# Fitting an antibody to a polar, helical site on a PTS EIIB domain

A surface rich in charged and amide side chains poses a chemical problem: water already satisfies these groups, so a binder must replace whatever hydrogen bonds it displaces. Here that surface is formed by helices and loops of a PTS EIIB type-1 domain-containing protein, and the binder is an antibody Fv. All structures and outcomes below are computed predictions, untested by experiment.

Target: MLKALSRVFKMLTQVNPNLVQDVDTIINAIGGMENLVETGACATRLRLTLKDTSIVNQKALKAHGAHGVVIIDERHIQIIYGVKANTYSQEMEERRIKHI

Starting antibody: VH: EVQLQQSGAELVKPGASVKLSCKASGYTLTIPRFYWVKQRPGQGPEWIGEISPRSGLIKFNEKFKSKATLTVDKSSSTAYIQLSSLTSEDSAVYYCSSLGQDPENGDIEEYWGQGTTLTVSS VL: DVVMTQTPKFLLVSAGDRVTITCKASQSVGLWIAWYQQKPGQSPKLLIYYNTFRATGVPDRFTGSGYGTDFTFTISAVQAEDLAVYFCQQTFNVPYTFGGGTKLEIK

Predicted structure:
Amino acid sequence: MLKALSRVFKMLTQVNPNLVQDVDTIINAIGGMENLVETGACATRLRLTLKDTSIVNQKALKAHGAHGVVIIDERHIQIIYGVKANTYSQEMEERRIKHI
Amino acid sequence: EVQLQQSGAELVKPGASVKLSCKASGYTLTIPRFYWVKQRPGQGPEWIGEISPRSGLIKFNEKFKSKATLTVDKSSSTAYIQLSSLTSEDSAVYYCSSLGQDPENGDIEEYWGQGTTLTVSS
Amino acid sequence: DVVMTQTPKFLLVSAGDRVTITCKASQSVGLWIAWYQQKPGQSPKLLIYYNTFRATGVPDRFTGSGYGTDFTFTISAVQAEDLAVYFCQQTFNVPYTFGGGTKLEIK
Repeated sequence: MLKALSRVFKMLTQVNPNLVQDVDTIINAIGGMENLVETGACATRLRLTLKDTSIVNQKALKAHGAHGVVIIDERHIQIIYGVKANTYSQEMEERRIKHI
Repeated sequence: EVQLQQSGAELVKPGASVKLSCKASGYTLTIPRFYWVKQRPGQGPEWIGEISPRSGLIKFNEKFKSKATLTVDKSSSTAYIQLSSLTSEDSAVYYCSSLGQDPENGDIEEYWGQGTTLTVSS
Repeated sequence: DVVMTQTPKFLLVSAGDRVTITCKASQSVGLWIAWYQQKPGQSPKLLIYYNTFRATGVPDRFTGSGYGTDFTFTISAVQAEDLAVYFCQQTFNVPYTFGGGTKLEIK
């Protein structure tokens, strides 16, 4: 059982082509990597700090599968993605670090 | 109603510089971004770049990096493009555009200036 | 740069006809395609963004479809006021390149 769970965990943590495409879409919808200051997530939401939230393409995020887009203020946005939110946050943070 | 008013036609000599303007009016809040397009007669538009006044972000077509400089004056809601070392290849209509988005439903409206004709003639 | 190859370059149709215009991208742009209308002597006007969304006030006879590299713009029943040049634009990779255009004329 522990070996099977470890194998499943390793498969789930490998870069998935769907994950890459999903994050490409999210990053473009938020105005690109240049607009991304800080990533984060809670249970069901991406919690992002951006340079400018007014350039976010909200309809693209919803068409991509976001259940909602909440603009908190000019620099803070929450995108409701459900259980995928944490995985998206992790991939986005890895890209943000490499982008610096 | 949102309007983008561009500066008037320019006739300039090769080697000179020119600064074109685009003033936005009718916005109740800040302008999220301005972008510029070059269009020669009978040809498709060519995207030059964009500037976001609130964040300072600039995205640029590398083709225009040494040719064009984008600036904005937030207090007057006016965007500028300065074109340097002009040649006949720079003769075109230059458009500014601004993107609006309804905060409630995300609907997109795009506003365009009337265009500024630049003629570079020896 | 992503090259947008737009076809056809010219169309002559009758009012009520269905018009189909295609754009092919030299690399995948996902769903990040916009379509513009430019009437003679006027600025371009955004019709479609993110492949399928109509801009505010655009009639439903204008539609977009496609994915990745192959995109189609359709006018379901052409009206006389649709006389214009139409352009696609990819909005995925900077620079955001346009297609060469399709001139639509109506008999």

Numbering runs sequentially along each chain, and antibody residues are labelled heavy or light. Initially, the heavy chain makes mostly polar contacts, while light-chain aromatic rings rest against target alanines. Each mutant is compared with the parent, the best design so far.

## Heavy Ile31Lys

Evaluating heavy Ile31Lys suggests much poorer binding. This CDR-H1 isoleucine has no stable target contact, and the lysine mutant cannot be placed reliably on the target. Contacts do not explain the loss, and the parent stays.

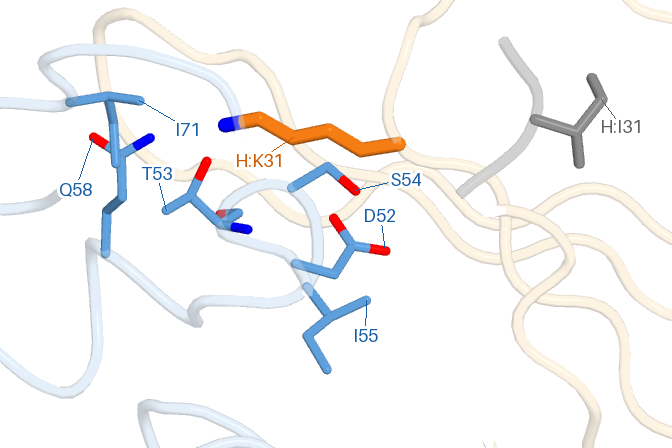
Heavy Ile31Lys overlaid on the parent's pose near target Asp52, Ser54 and Ile55, with the old side chain gray, the new one orange and target residues blue. These views use one predicted model apiece and draw its polar contacts as dashes; a bond that most other predictions lack is treated as absent in the text.

## Heavy Ile31Lys and Gly100Phe

With heavy Ile31Lys and Gly100Phe, affinity will probably decrease. Neither original residue holds the target, and the binding mode is again uncertain. The setback is smaller than with lysine alone, but the added CDR-H3 ring does not rescue it.

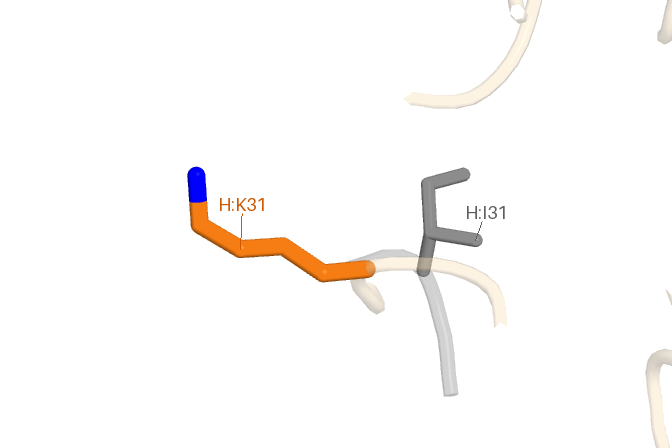
Heavy Ile31Lys, with no target residue near enough to draw.

## Light Tyr50Lys and Phe53Tyr

All told, the light Tyr50Lys, Phe53Tyr mutant is predicted to bind far more weakly. In the parent's CDR-L2, light Tyr50 covers target Ala60 and Ala63, and light Phe53 lies against target Lys59 and Ala63. The mutant has no dependable pose. Adding charge and a hydroxyl over alanine methyl groups may be costly.

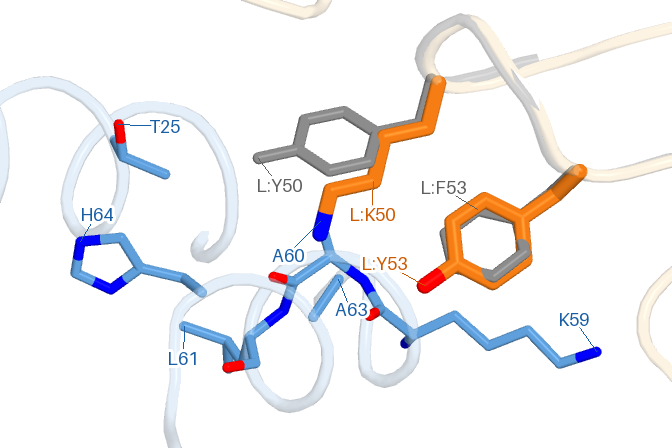
Light Tyr50Lys and Phe53Tyr overlaid on the parent's pose near target Lys59, Ala60 and Ala63.

## Heavy Asp107Glu, light Trp32Tyr and Tyr49Gln

Between the parent and the mutant carrying heavy Asp107Glu with light Trp32Tyr and Tyr49Gln, the predicted better binder is the parent, by far. Heavy Asp107 pairs with target Lys59, light Trp32 covers target Asn28, Ala29 and Ala60, and light Tyr49 grazes target Asn57 and Lys59. A longer acid or smaller ring could spoil this fit, but the mutant's placement is unresolved.

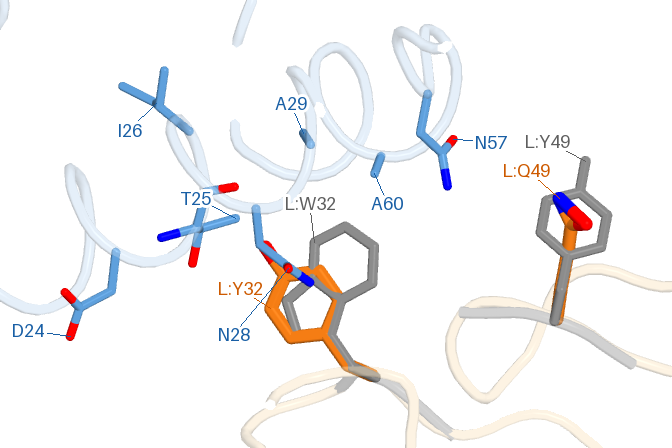
Light Trp32Tyr and Tyr49Gln overlaid on the parent's pose near target Asn28, Ala29, Asn57 and Ala60.

## Heavy Arg54Lys and Gln101Phe, light Phe53Trp

Modelling heavy Arg54Lys and Gln101Phe with light Phe53Trp suggests much poorer binding. Heavy Arg54 forms a salt bridge with target Asp52 and a hydrogen bond with target Ser54. Heavy Gln101 bonds to the backbone of target Val56 and Gln58, which a phenyl ring cannot do. Tryptophan also adds bulk beside target Ala63. No reliable pose emerges to separate these effects.

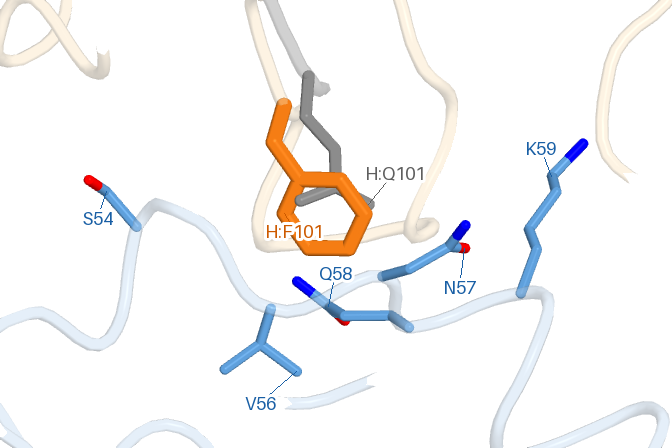
Heavy Gln101Phe overlaid on the parent's pose near target Val56 and Gln58.

## Heavy Arg33Glu and Ser55Thr, light Tyr49Phe

Given heavy Arg33Glu and Ser55Thr with light Tyr49Phe, affinity will probably fall sharply. Heavy Arg33 donates a hydrogen bond to the backbone of target Ile55, a role glutamate cannot fill. The milder changes affect heavy Ser55, against target Lys51, and the peripheral light Tyr49. Charge reversal is a plausible cause, though the mutant's pose is uncertain.

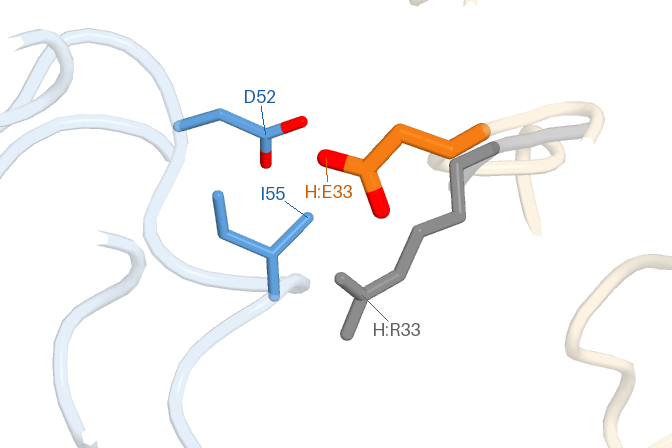
Heavy Arg33Glu overlaid on the parent's pose near target Asp52 and Ile55.

## Heavy Ile31Lys and light Thr91Gln

Overall, the heavy Ile31Lys, light Thr91Gln mutant is predicted to bind far more strongly, and both changes enter the parent. Heavy Lys31 makes no lasting contact, while light Gln91 in CDR-L3 keeps threonine's backbone hydrogen bond to target Asn28. Since lysine alone fares badly, glutamine appears decisive in this background, although the contacts do not show why.

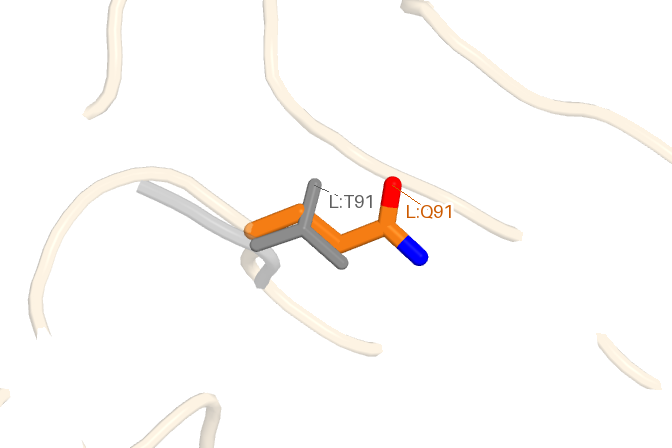
Light Thr91Gln, with no target residue near enough to draw.

## Light Gly30Leu

Of the parent and the light Gly30Leu mutant, the better binder is expected to be the mutant, which becomes the parent. Glycine offers no side chain, whereas leucine reaches from CDR-L1 to target Gln21. Nearby, light Trp32 gains contact with target Thr25. The benefit probably comes from covering more of this helix.

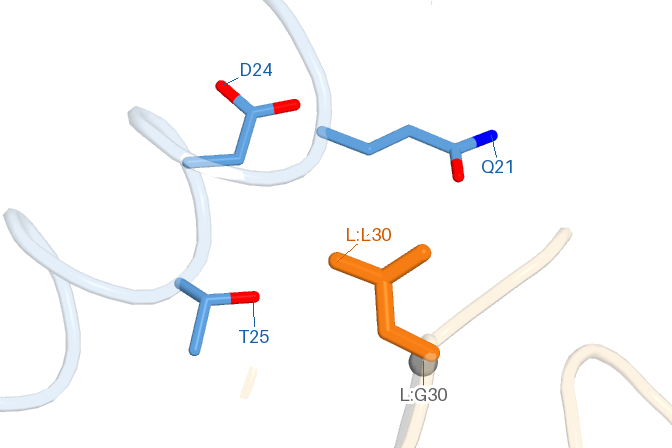
Light Gly30Leu beside target Gln21, Asp24 and Thr25.

## Heavy Phe34Met and Ser52Ala, light Phe53Leu

Assessing heavy Phe34Met and Ser52Ala with light Phe53Leu suggests better binding, and all three are carried forward. Heavy position 34 remains out of contact, heavy Ala52 now brushes target Ile55, and light Leu53 preserves the packing against target Lys59 and Ala63. Heavy Ser55 also gains contact with target Asp52, and light Tyr50 with target Thr25. The fit may be closer, but no single change can take the credit.

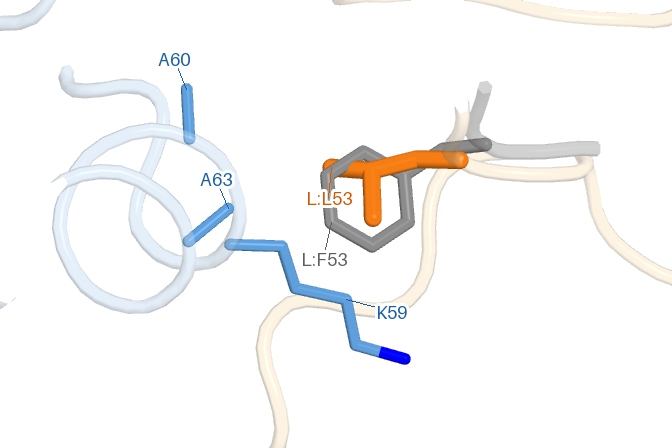
Light Phe53Leu beside target Lys59, Ala60 and Ala63.

## Heavy Gln101Glu, light Leu53Glu and Tyr96Ser

With heavy Gln101Glu and light Leu53Glu and Tyr96Ser, affinity will probably drop steeply. Heavy Glu101, lacking the amide donor, loses the backbone bonds to target Val56 and Gln58. Light Glu53 only skims target Lys59 and Ala63, and light Ser96 gives up a faint contact with target Asn28.

The parent's salt bridge from heavy Arg54 to target Glu74 and backbone bond from heavy Pro103 to target Gln58 also disappear. New bonds from heavy Ser55 to target Asp52 apparently cannot compensate.

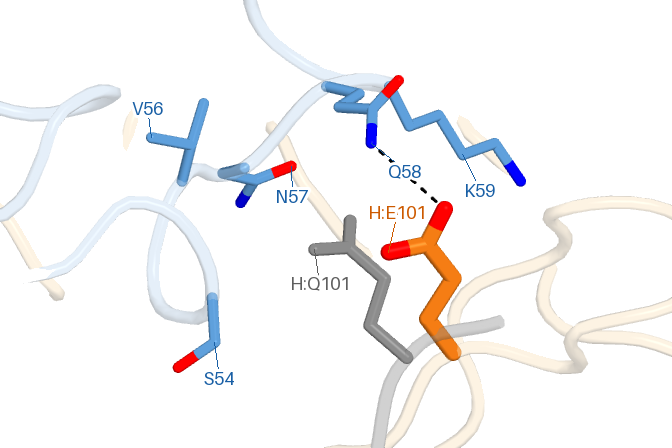
Heavy Gln101Glu beside target Val56, Gln58 and Lys59.

## Heavy Arg33Lys and Ile58Leu, light Leu53Phe

On balance, the mutant with heavy Arg33Lys and Ile58Leu and light Leu53Phe is predicted to bind more weakly. Lysine keeps the charge but loses the backbone bond to target Ile55, perhaps for lack of reach. Heavy position 58 stays out of contact. Light Phe53 meets the same residues as leucine, yet light Tyr50 loses target Thr25 and heavy Leu57 loses target Glu34, despite some gains elsewhere.

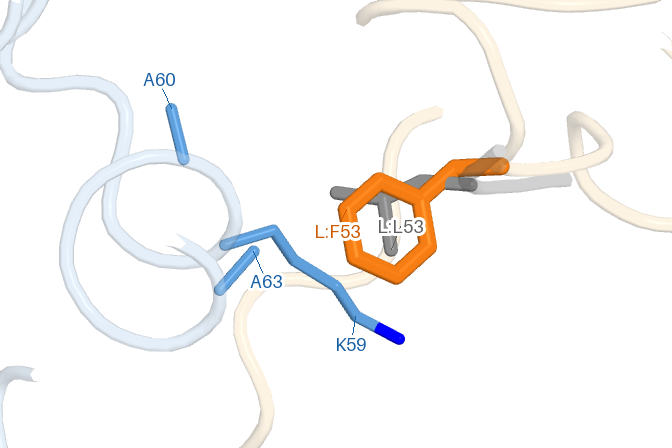
Light Leu53Phe beside target Lys59, Ala60 and Ala63.

## Light Leu30Ser

Between the parent and the light Leu30Ser mutant, the predicted better binder is the parent. Serine loses the packing against target Gln21 and merely grazes target Thr25. Leucine thus outperforms both glycine and serine, suggesting that this position needs nonpolar bulk.

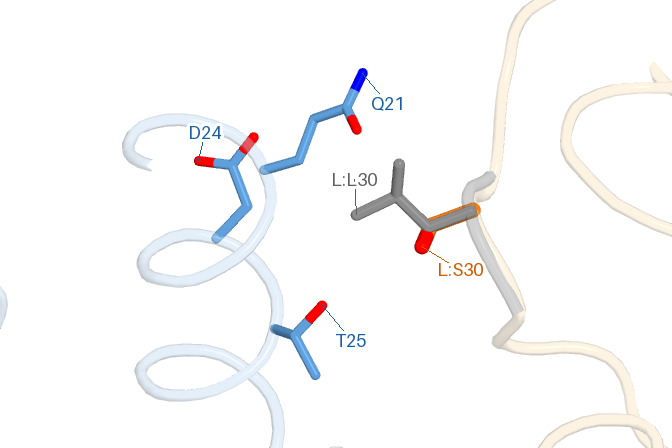
Light Leu30Ser beside target Gln21, Asp24 and Thr25.

## Heavy Leu57Glu and light Trp32Gln

Evaluating heavy Leu57Glu with light Trp32Gln suggests much poorer binding, with no trustworthy pose. Heavy Leu57 lies against target Glu34, Asn35 and Lys51, so glutamate may be repelled by the first of these. Glutamine, meanwhile, lacks the broad face that light Trp32 spreads over target Thr25, Asn28, Ala29 and Ala60.

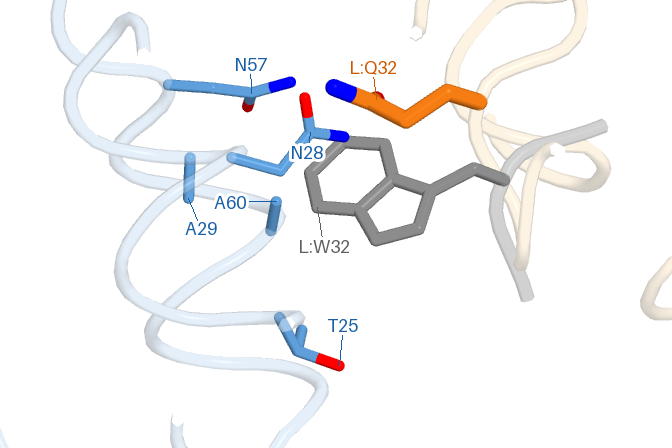
Light Trp32Gln beside target Thr25, Asn28, Ala29 and Ala60.

## Heavy Ser55Arg and Lys59Tyr, light Phe92Pro

Given heavy Ser55Arg and Lys59Tyr with light Phe92Pro, affinity will probably decrease greatly. In the parent, heavy Ser55 sits against target Asp52, heavy Lys59 bonds to the backbone of target Gly31, and light Phe92 covers target Asp24 and Asn28. Arginine could crowd its site and proline could distort CDR-L3, but the uncertain pose leaves the cause open.

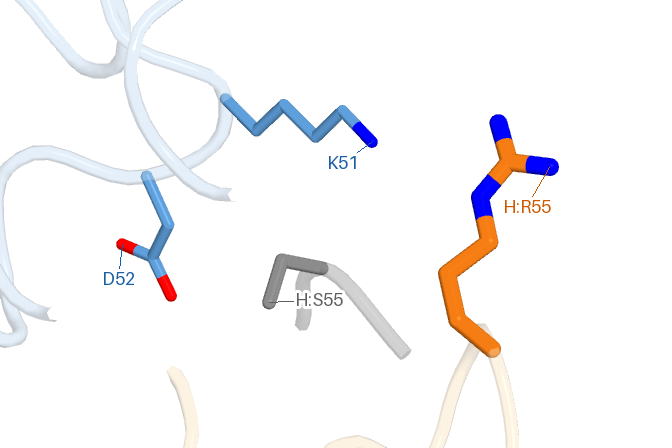
Heavy Ser55Arg overlaid on the parent's pose near target Lys51 and Asp52.

## Heavy Arg33Lys and Pro103Lys, light Leu53Phe

All told, the mutant with heavy Arg33Lys and Pro103Lys and light Leu53Phe is expected to bind more weakly. Heavy Lys33 again misses the bond to target Ile55, and heavy Lys103 loses proline's backbone bond to target Gln58. Light Phe53 keeps its contacts, but those from light Tyr50 to target Thr25 and heavy Arg54 to target Glu74 weaken or vanish. Because heavy Lys33 and light Phe53 again occur together, their effects remain entangled.

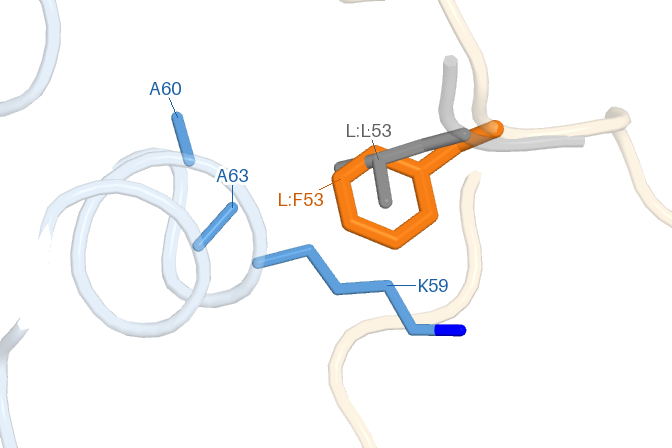
Light Leu53Phe beside target Lys59, Ala60 and Ala63.

## Heavy Pro103Leu and light Tyr50Glu

Of the parent and the heavy Pro103Leu, light Tyr50Glu mutant, the parent is predicted to bind far better. The mutant adopts no convincing pose. Proline may shape CDR-H3 for its bond to target Gln58, while glutamate puts a charge where tyrosine covers target Thr25, Ala60 and Ala63.

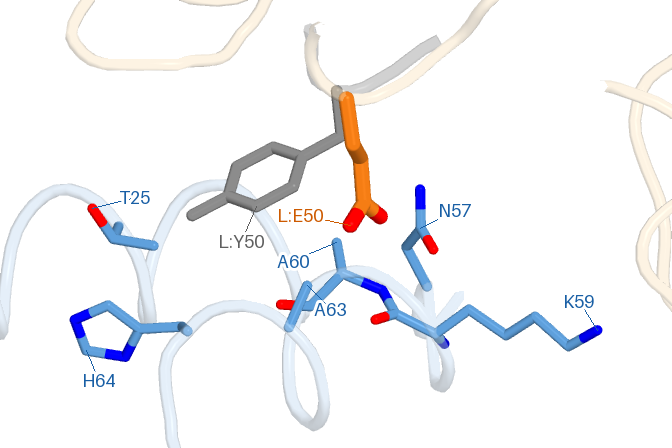
Light Tyr50Glu overlaid on the parent's pose near target Thr25, Ala60 and Ala63.

## What the target wants from a binder

The best design carries heavy Ile31Lys, Phe34Met and Ser52Ala with light Gly30Leu, Phe53Leu and Thr91Gln. Its interface is confidently modelled, and it is predicted to bind far better than the starting antibody.

Best design: VH: EVQLQQSGAELVKPGASVKLSCKASGYTLTKPRMYWVKQRPGQGPEWIGEIAPRSGLIKFNEKFKSKATLTVDKSSSTAYIQLSSLTSEDSAVYYCSSLGQDPENGDIEEYWGQGTTLTVSS VL: DVVMTQTPKFLLVSAGDRVTITCKASQSVLLWIAWYQQKPGQSPKLLIYYNTLRATGVPDRFTGSGYGTDFTFTISAVQAEDLAVYFCQQQFNVPYTFGGGTKLEIK

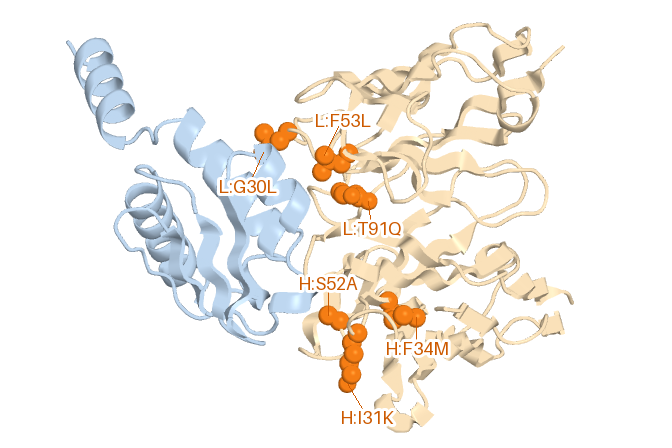
The final complex, with the target pale blue, the antibody pale orange and side chains that differ from the start as orange spheres.

On the light chain, the predictions favor uncharged packing against the target's helices: Leu30 at target Gln21, aromatic Trp32, Tyr50 and Phe92 across the neighboring surface, and Leu53 at target Lys59 and Ala63. Light Gln91 is favored alongside heavy Lys31, for reasons that remain unclear.

On the heavy chain, they favor hydrogen-bond donors at Arg33, Lys59 and Gln101 for the target's exposed backbone, with Pro103 supplying another backbone bond. Heavy Arg54 and Asp107 complement target Glu74 and Lys59, while small heavy Ser55 and nonpolar heavy Leu57 provide packing.

The predictions argue against charging the packing positions, shrinking light Leu30 or Trp32, and replacing the donors, even with similar residues. Apart from the evidence at light position 30, most of these preferences are inferred from combined changes.